Engineer: The target is a bacterial Crp/Fnr family transcriptional regulator, possibly a single domain of it.
Target: MTSKTDQVPSDPATGPVGSGTGLPPLNTLVAKHPFLHGLTFRQLQILLANAMRSHFAAGQVIFREGEPANRFYLILEGEVALESYDRERGNMLIQTIGGGDVLGWSWLFAPFTWHFDARALGPTDAIFFYGTRLREQCEEDHELGYELIKRAAQVMMLRLQATRKKLLAAHAPGG
Starting binder: MDFDFDDFRDLFEFFDKELSDIDDDDDDEFTLKYKLQVKILRDFFKAFRYKYKKYKKDVDDDDE

The two are predicted to dock like this:
Amino acid sequence: MTSKTDQVPSDPATGPVGSGTGLPPLNTLVAKHPFLHGLTFRQLQILLANAMRSHFAAGQVIFREGEPANRFYLILEGEVALESYDRERGNMLIQTIGGGDVLGWSWLFAPFTWHFDARALGPTDAIFFYGTRLREQCEEDHELGYELIKRAAQVMMLRLQATRKKLLAAHAPGG
Amino acid sequence: MDFDFDDFRDLFEFFDKELSDIDDDDDDEFTLKYKLQVKILRDFFKAFRYKYKKYKKDVDDDDE
């Protein structure tokens, strides 16, 4: 069921061939994504050697809650809604993330299943890694593994602090 | 550079106290979001400690 070619060269946000091929230049990736800041050139080369490009159209589901969590995404551009379905309340918008954010921490811990649906709100450009491969790289190079774990912790600490601020604001009498 | 595990512990203690205070009988959508986010981050922290210790051992020997 393909009336068009398999390539998608008409999308200016994608690479030269199509979804999942070609990465932006290294300097562009580092400039766009804070998660990569501070890694050495060697660490960037090792990490990004296995990175893959992904593009999502507006409305596209990236992954669904409960499915195996085996990918780690760095969002370069776009907006992604994290949603969870509750039988009593319907779809709940948990969080919106955009360029410069990280998507998919569930590859780090059991049971390795997604905790949310992730849906692109508009055209979204990302790079991703398979969780198994990323863990292998960290086991082969503990300096890289340490840097990635530190950055993951920093992102999570910032999210905890932001969640704390929202909780305090929700309970502030004058707030 | 070492992470201060007490910072994580302090934040989780804060959330345990605050969510206990607002859990009256009615887990509204707002409260469910917080509980879910805190649970996910606590699970991350457990995995982080294990991997951090494992990888830090080599990095301490190789500090620049």
């Amino acid at each position: 069921m393909t009336s068009k070619t398999d390539q998608v060269p008409s999308d200016p946000a994608t690479g030269p061939v199509g979804s999942g091929t070609g990465l932006p230049p290294l300097n562009t990736l580092v400039a766009k994504h804070p998660f990569l800041h501070g890694l050495t050139f060697r660490q960037l080369q090792i990490l990004l050697a296995n990175a893959m490009r992904s593009h999502f159209a507006a409305g596209q589901v990236i992954f669904r809650e409960g499915e195996p969590a085996n990918r780690f995404y760095l969002i370069l551009e776009g907006e992604v809604a994290l949603e969870s379905y509750d039988r009593e309340r319907g779809n709940m918008l948990i969080q919106t993330i955009g360029g410069g954010d990280v998507l998919g921490w569930s590859w780090l811990f059991a049971p390795f299943t997604w905790h949310f649906d992730a849906r692109a709100l508009g055209p979204t450009d990302a790079i991703f890694f398979y969780g198994t491969r990323l863990r292998e790289q960290c086991e082969e190079d503990h300096e890289l593994g340490y840097e990635l774990i530190k950055r993951a912790a920093q992102v999570m600490m910032l999210r905890l602090q932001a969640t704390r601020k929202k909780l305090l604001a929700a309970h502030a009498p004058g707030g | 550079m070492d992470f201060d595990f007490d910072d994580f512990r302090d934040l989780f203690e804060f959330f345990d106290k605050e969510l206990s205070d607002i859990d009256d009988d009615d887990d509204d959508e707002f409260t469910l979001k917080y509980k879910l986010q805190v649970k996910i981050l606590r699970d991350f922290f457990k995995a982080f400690r294990y991997k951090y210790k494992k990888y830090k051992k080599d990095v301490d020997d190789d500090d620049e």
How does this 64-residue minibinder sit before anything is changed?

Analyst: It lays two helices joined by a loop against the target's helices. On helix 1, F8, L11, F12 and F15 pack around the target's A153, M157 and L160. On helix 2, F44 and F48 cover the target's A152, A153 and I149, Y55 lies among H142, Y146 and E139, and K33 and I40 reach toward a strand and loop at I94 and F116. All poses and outcomes here are computer predictions; nobody has measured binding.

Engineer: The first trial is F15Y/T31V, one substitution on each helix. What happens?

Analyst: The modelled interface deteriorates, so the starting design remains the current lead. F15 packs on the target's L160, T163, R164 and L167; Y15 keeps only L160 and R164. V31 adds a faint touch on L167. The added hydroxyl may suit this largely nonpolar contact poorly, though the pair isn't separated.

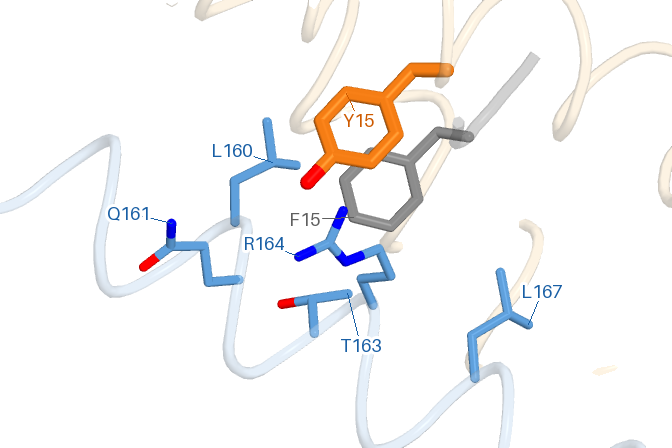
F15Y on the binder, with the old side chain in gray, the new one in orange and the target's L160, Q161, T163, R164 and L167 in blue. Only one of the repeated predictions is pictured each time, with dashes for its possible hydrogen bonds; the discussion ignores those that don't recur across predictions.

Engineer: Next is F3A/F48R, in the N-terminal loop and on helix 2.

Analyst: A sharp deterioration; the current lead stays. F3 packs on the target's A153, and F48 on I149 and A153. With both replaced, the model no longer settles on a trustworthy pose, so there are no new contacts to read. Alanine gives up bulk and arginine puts charge against a nonpolar patch, which may both hurt, but the trial can't apportion blame.

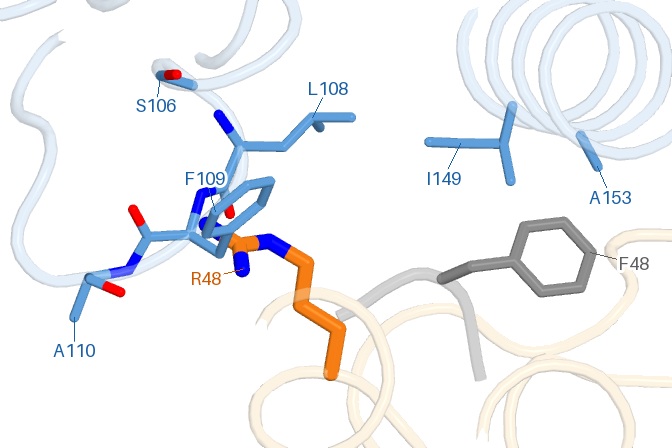
F48R laid onto the earlier design's pose, with the target's S106, L108, F109, A110, I149 and A153.

Engineer: Then Q37M/K56A, both on helix 2.

Analyst: The modelled interface gets worse, and the current lead is unchanged. Q37 hydrogen-bonds to the target's T163 and packs on I94. M37 packs on R159, L160 and T163 instead, without the hydrogen bond. A56 hardly reaches Y146, where K56 packed. E18 gains a salt bridge with the target's R164, yet that doesn't rescue the result. Losing a polar partner for T163 is a plausible cost.

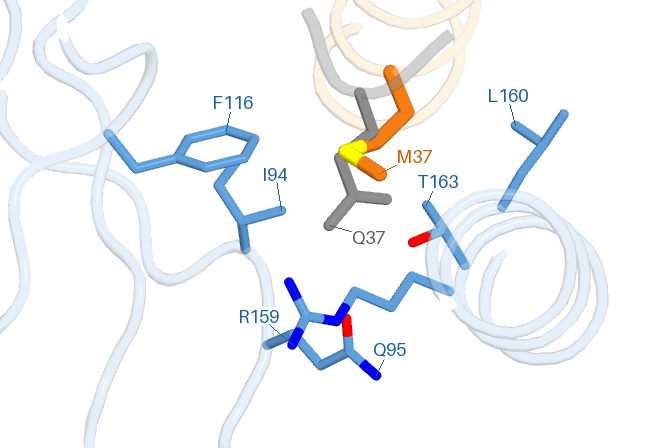
Q37M on the binder, with the target's I94, Q95, F116, R159, L160 and T163.

Engineer: What about F3L/F5Y, at the N-terminal end?

Analyst: The modelled interface improves greatly, and F3L/F5Y becomes the current lead. F3 packed on the target's A153; L3 packs on Q154 and M157, and its backbone hydrogen-bonds to Q154. Y5 grazes Y146, where F5 had no steady contact. F15 also gains M157 and Q161, while F8, L11 and F12 let go of L160. A smaller nonpolar side chain at 3 may let this end settle differently, but the two substitutions arrive together.

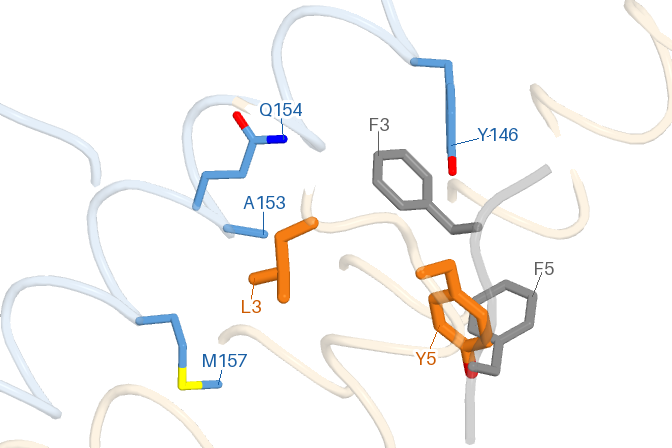
F3L and F5Y, with the old binder laid onto the new pose and the target's Y146, A153, Q154 and M157.

Engineer: On that lead, F30W/F44T, both on helix 2.

Analyst: The modelled interface deteriorates badly, so the lead holds. W30 keeps F30's contacts with the target's K166, L167 and A170 and adds T163. F44 packs on F109, I149, A152, A153 and M156, whereas T44 retains just F109 and M156. The contacts point toward position 44, where a small, partly polar side chain fills less of a nonpolar pocket, though the trial doesn't isolate it.

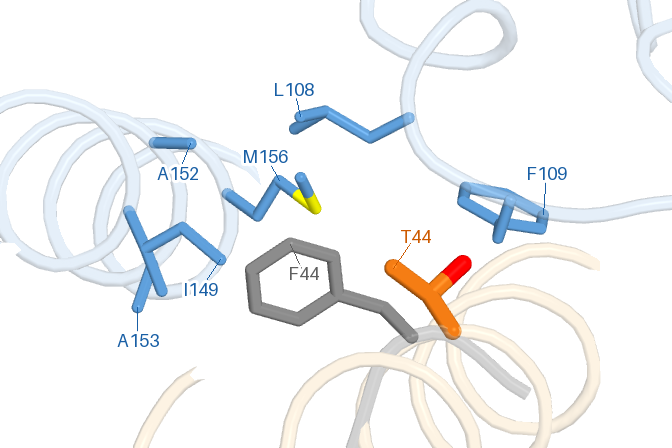
F44T on the binder, with the target's L108, F109, I149, A152, A153 and M156.

Engineer: F12E/L36E puts an acid on each helix.

Analyst: Much worse; the current lead stands. F12 only brushes the target's M157, and L36 packs on F116. Neither glutamate makes a steady contact, and the whole pose shifts. Charge is probably a poor replacement for the nonpolar contact with F116, but the two effects can't be split.

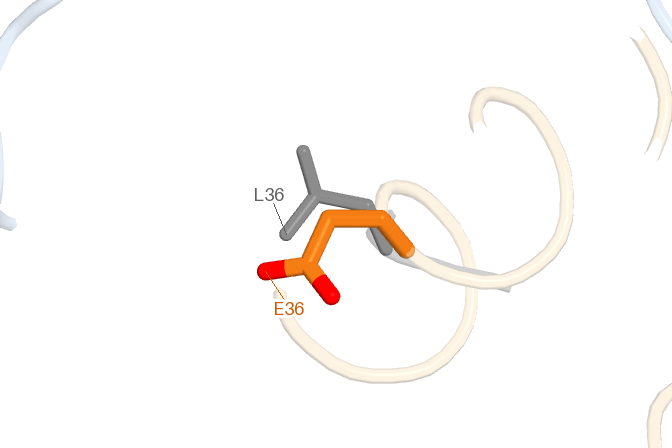
L36E, with the old binder laid onto the new pose and no target residue close enough to be drawn.

Engineer: D28Q/Y34R changes the loop and helix 2.

Analyst: The modelled interface weakens, and the lead is kept. D28 hydrogen-bonds to the target's H171; Q28 merely skims R89. Y34 packs on L160, R164 and L167, while R34 just grazes T163 and L167. Losing the aromatic ring's packing is a likely cost, and arginine also brings positive charge near the target's R164.

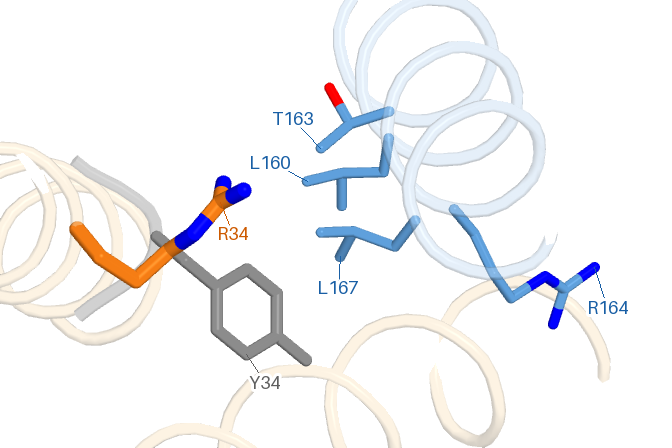
Y34R on the binder, with the target's L160, T163, R164 and L167.

Engineer: D4N/K54H, near the two ends of the binder?

Analyst: The modelled interface holds about level, so the lead isn't replaced. N4 makes faint contact with the target's Y146 and K150, where D4 had nothing steady. H54 still packs on H142 but gives up K54's salt bridge with E139. That bridge may therefore matter little, unless N4 compensates for it.

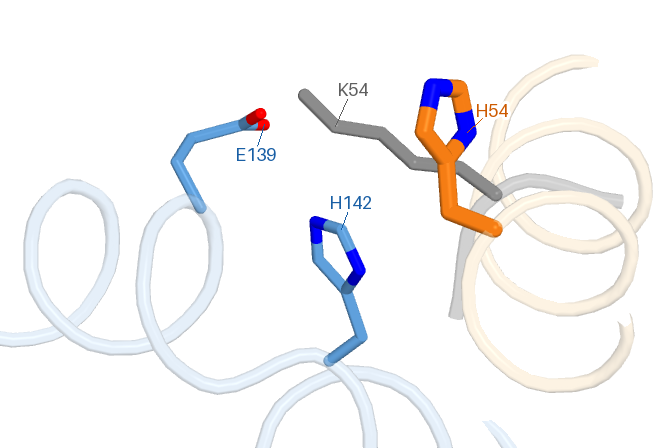
K54H on the binder, with the target's E139 and H142.

Engineer: L11V/E18P, both on helix 1.

Analyst: The modelled interface falls off steeply; the current lead remains. V11 still packs on the target's M157, as L11 does. P18 has no steady contact, whereas E18 packs on R164 and forms a salt bridge with it. F15 also drops M157, Q161 and R164. Proline tends to disturb helices, so it may cost more than the lost charge pair, but L11V is not excluded.

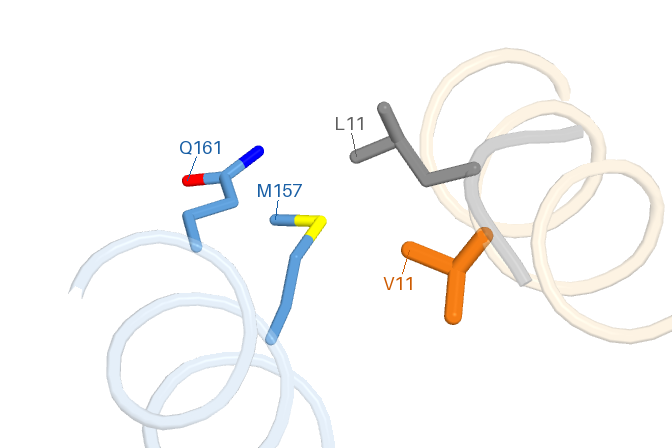
L11V on the binder, with the target's M157 and Q161.

Engineer: E18R/L32A takes position 18 the other way in charge and trims helix 2.

Analyst: Again a severe deterioration, with no change of lead. R18 packs on the target's L167 in place of E18's salt bridge with R164. A32 keeps M92 but not R89, both of which L32 covers. Like charges at 18 and R164 would be expected to repel, though the smaller side chain at 32 may contribute.

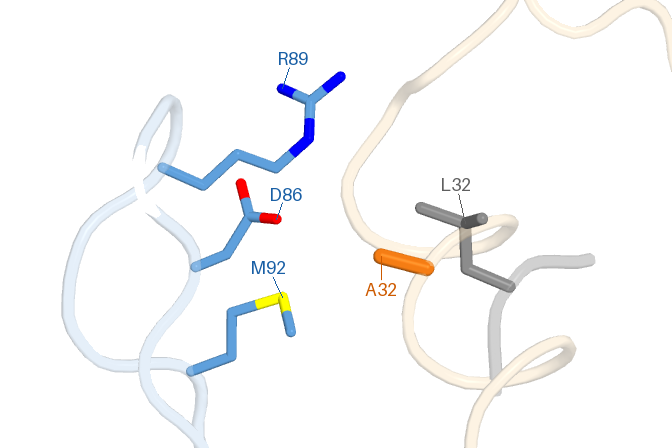
L32A on the binder, with the target's D86, R89 and M92.

Engineer: L3R/T31S revisits position 3.

Analyst: The modelled interface deteriorates greatly, so L3 and T31 stay. R3 has no steady contact, replacing L3's packing on the target's Q154 and M157 and its backbone hydrogen bond to Q154. S31 makes the same light touches on L167 and H171 as T31. The visible loss is at position 3, where a long charged side chain may not suit packing near M157.

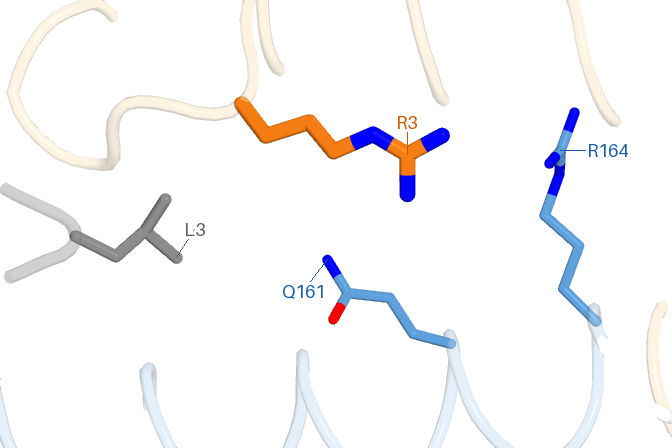
L3R, with the old binder laid onto the new pose and the target's Q161 and R164.

Engineer: Q37V/Y52T, both on helix 2.

Analyst: This is far worse, and the current lead is retained. V37 just grazes the target's I94 and T163, without Q37's hydrogen bond to T163. T52 still packs on Y146, as Y52 does. The pose shifts and L3 leaves Q154 and M157. Valine cannot offer a side-chain hydrogen bond, a reasonable but unisolated explanation.

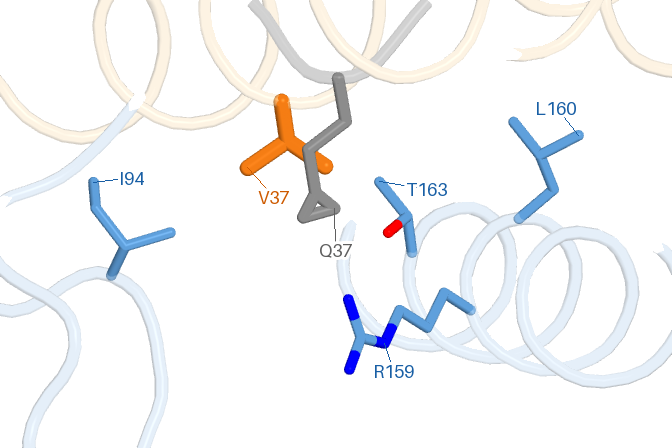
Q37V on the binder, with the target's I94, R159, L160 and T163.

Engineer: Y34D/A47L, also on helix 2.

Analyst: The modelled interface suffers heavily; the lead doesn't move. D34 gains a salt bridge with the target's K166 and packs on T163 and L167, but gives up Y34's contacts with L160 and R164. L47 packs on F109 just as A47 does. The pose shifts. A new charge pair apparently doesn't repay the lost aromatic packing, although A47L could share the cost.

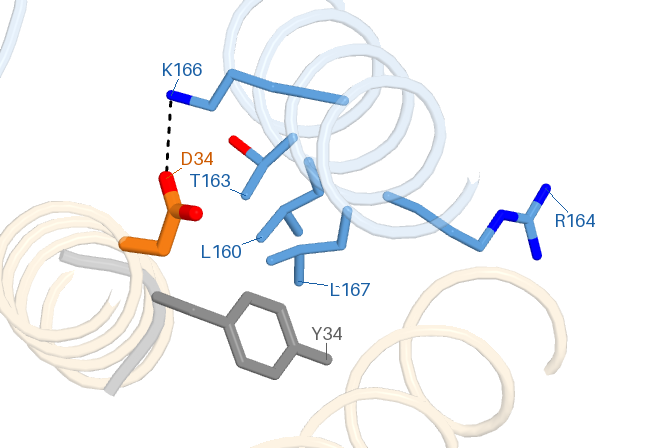
Y34D on the binder, with the target's L160, T163, R164, K166 and L167.

Engineer: E18A/K33Q, one on each helix.

Analyst: Another large deterioration, leaving the lead in place. A18 barely meets the target's R164 and has no charge to pair with it. Q33 keeps K33's hydrogen bond to the backbone of L93 and its packing on I94. Elsewhere, L36 loses F116. The missing salt bridge at 18 is the clearer candidate, not a proven one.

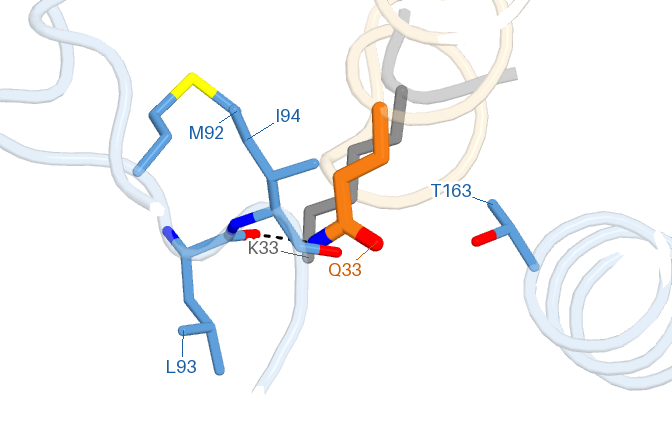
K33Q on the binder, with the target's M92, L93, I94 and T163.

Engineer: D28W/I40S, in the loop and on helix 2.

Analyst: The modelled interface is worse, and the current lead persists. W28 skims the target's R89 rather than hydrogen-bonding to H171 as D28 does. I40 packs on F109, H115 and F116; S40 keeps H115, now with a hydrogen bond, but leaves both phenylalanines. Reduced nonpolar packing may outweigh that bond.

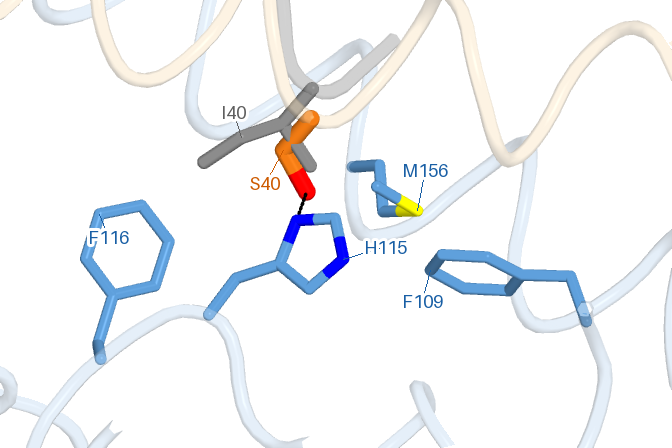
I40S on the binder, with the target's F109, H115, F116 and M156.

Engineer: And T31A/K51I, on helix 2?

Analyst: The modelled interface improves, making this the new lead. K51 packs on the target's I149 and has a salt bridge with E139. I51 trades that bridge for packing on G145, Y146 and I149. A31 retains a light touch on L167. Y5 now packs on Y146, while L3 loses its contacts with Q154 and M157. Broader nonpolar packing at 51 may help, but T31A is not separated from it.

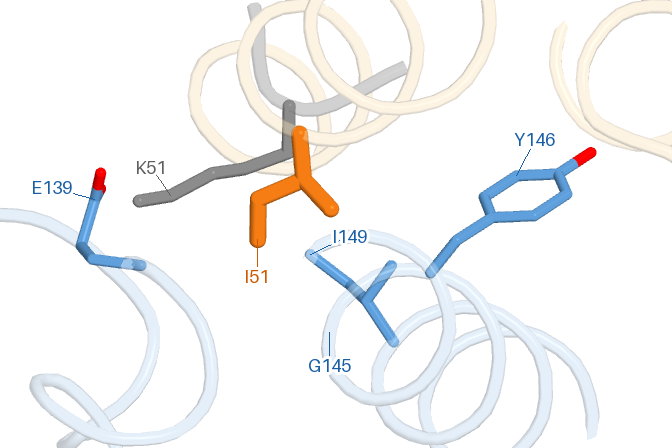
K51I on the binder, with the target's E139, G145, Y146 and I149.

Engineer: Which design finishes best?

Analyst: The one carrying F3L/F5Y/T31A/K51I, with a modelled interface far better than the start's.
Best design: MDLDYDDFRDLFEFFDKELSDIDDDDDDEFALKYKLQVKILRDFFKAFRYIYKKYKKDVDDDDE

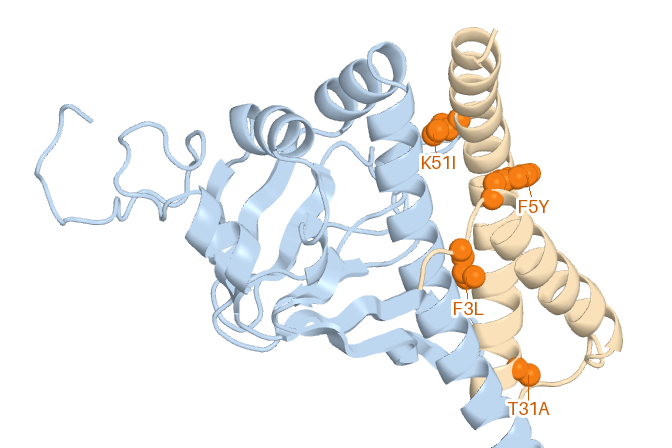
The whole final complex, with the target in pale blue, the binder in pale orange and the side chains that differ from the start as orange spheres.

Engineer: What does this target want from a binder?

Analyst: The predictions favor a broad nonpolar face with a few well-placed polar contacts. Phenylalanine at 15, 44 and 48 covers the groove lined by the target's I149, A153, M157 and L160; the tested polar or charged replacements all accompany losses. Leucine at 36 and isoleucine at 40 suit F116, and I51 adds packing near Y146.

Among the polar positions, they favor glutamate at 18, facing R164: proline, arginine and alanine all come with large losses. Glutamine at 37 suits T163, since methionine and valine both forfeit its hydrogen bond. Tyrosine at 34 packs across L160, R164 and L167 in a way neither arginine nor aspartate reproduces. Aspartate at 28 looks worth keeping near H171, with less certainty.

Position 3 favors leucine over phenylalanine, alanine or arginine, but always in paired trials, and its contacts disappear in the best model, so its role stays unclear. The salt bridges to E139 from 54 and 51 seem dispensable. What to avoid is charge against the nonpolar groove, shrinking the large side chains that fill it, and assuming that a new salt bridge or hydrogen bond will repay lost packing. Because every trial pairs two substitutions, each of these lessons deserves testing one position at a time.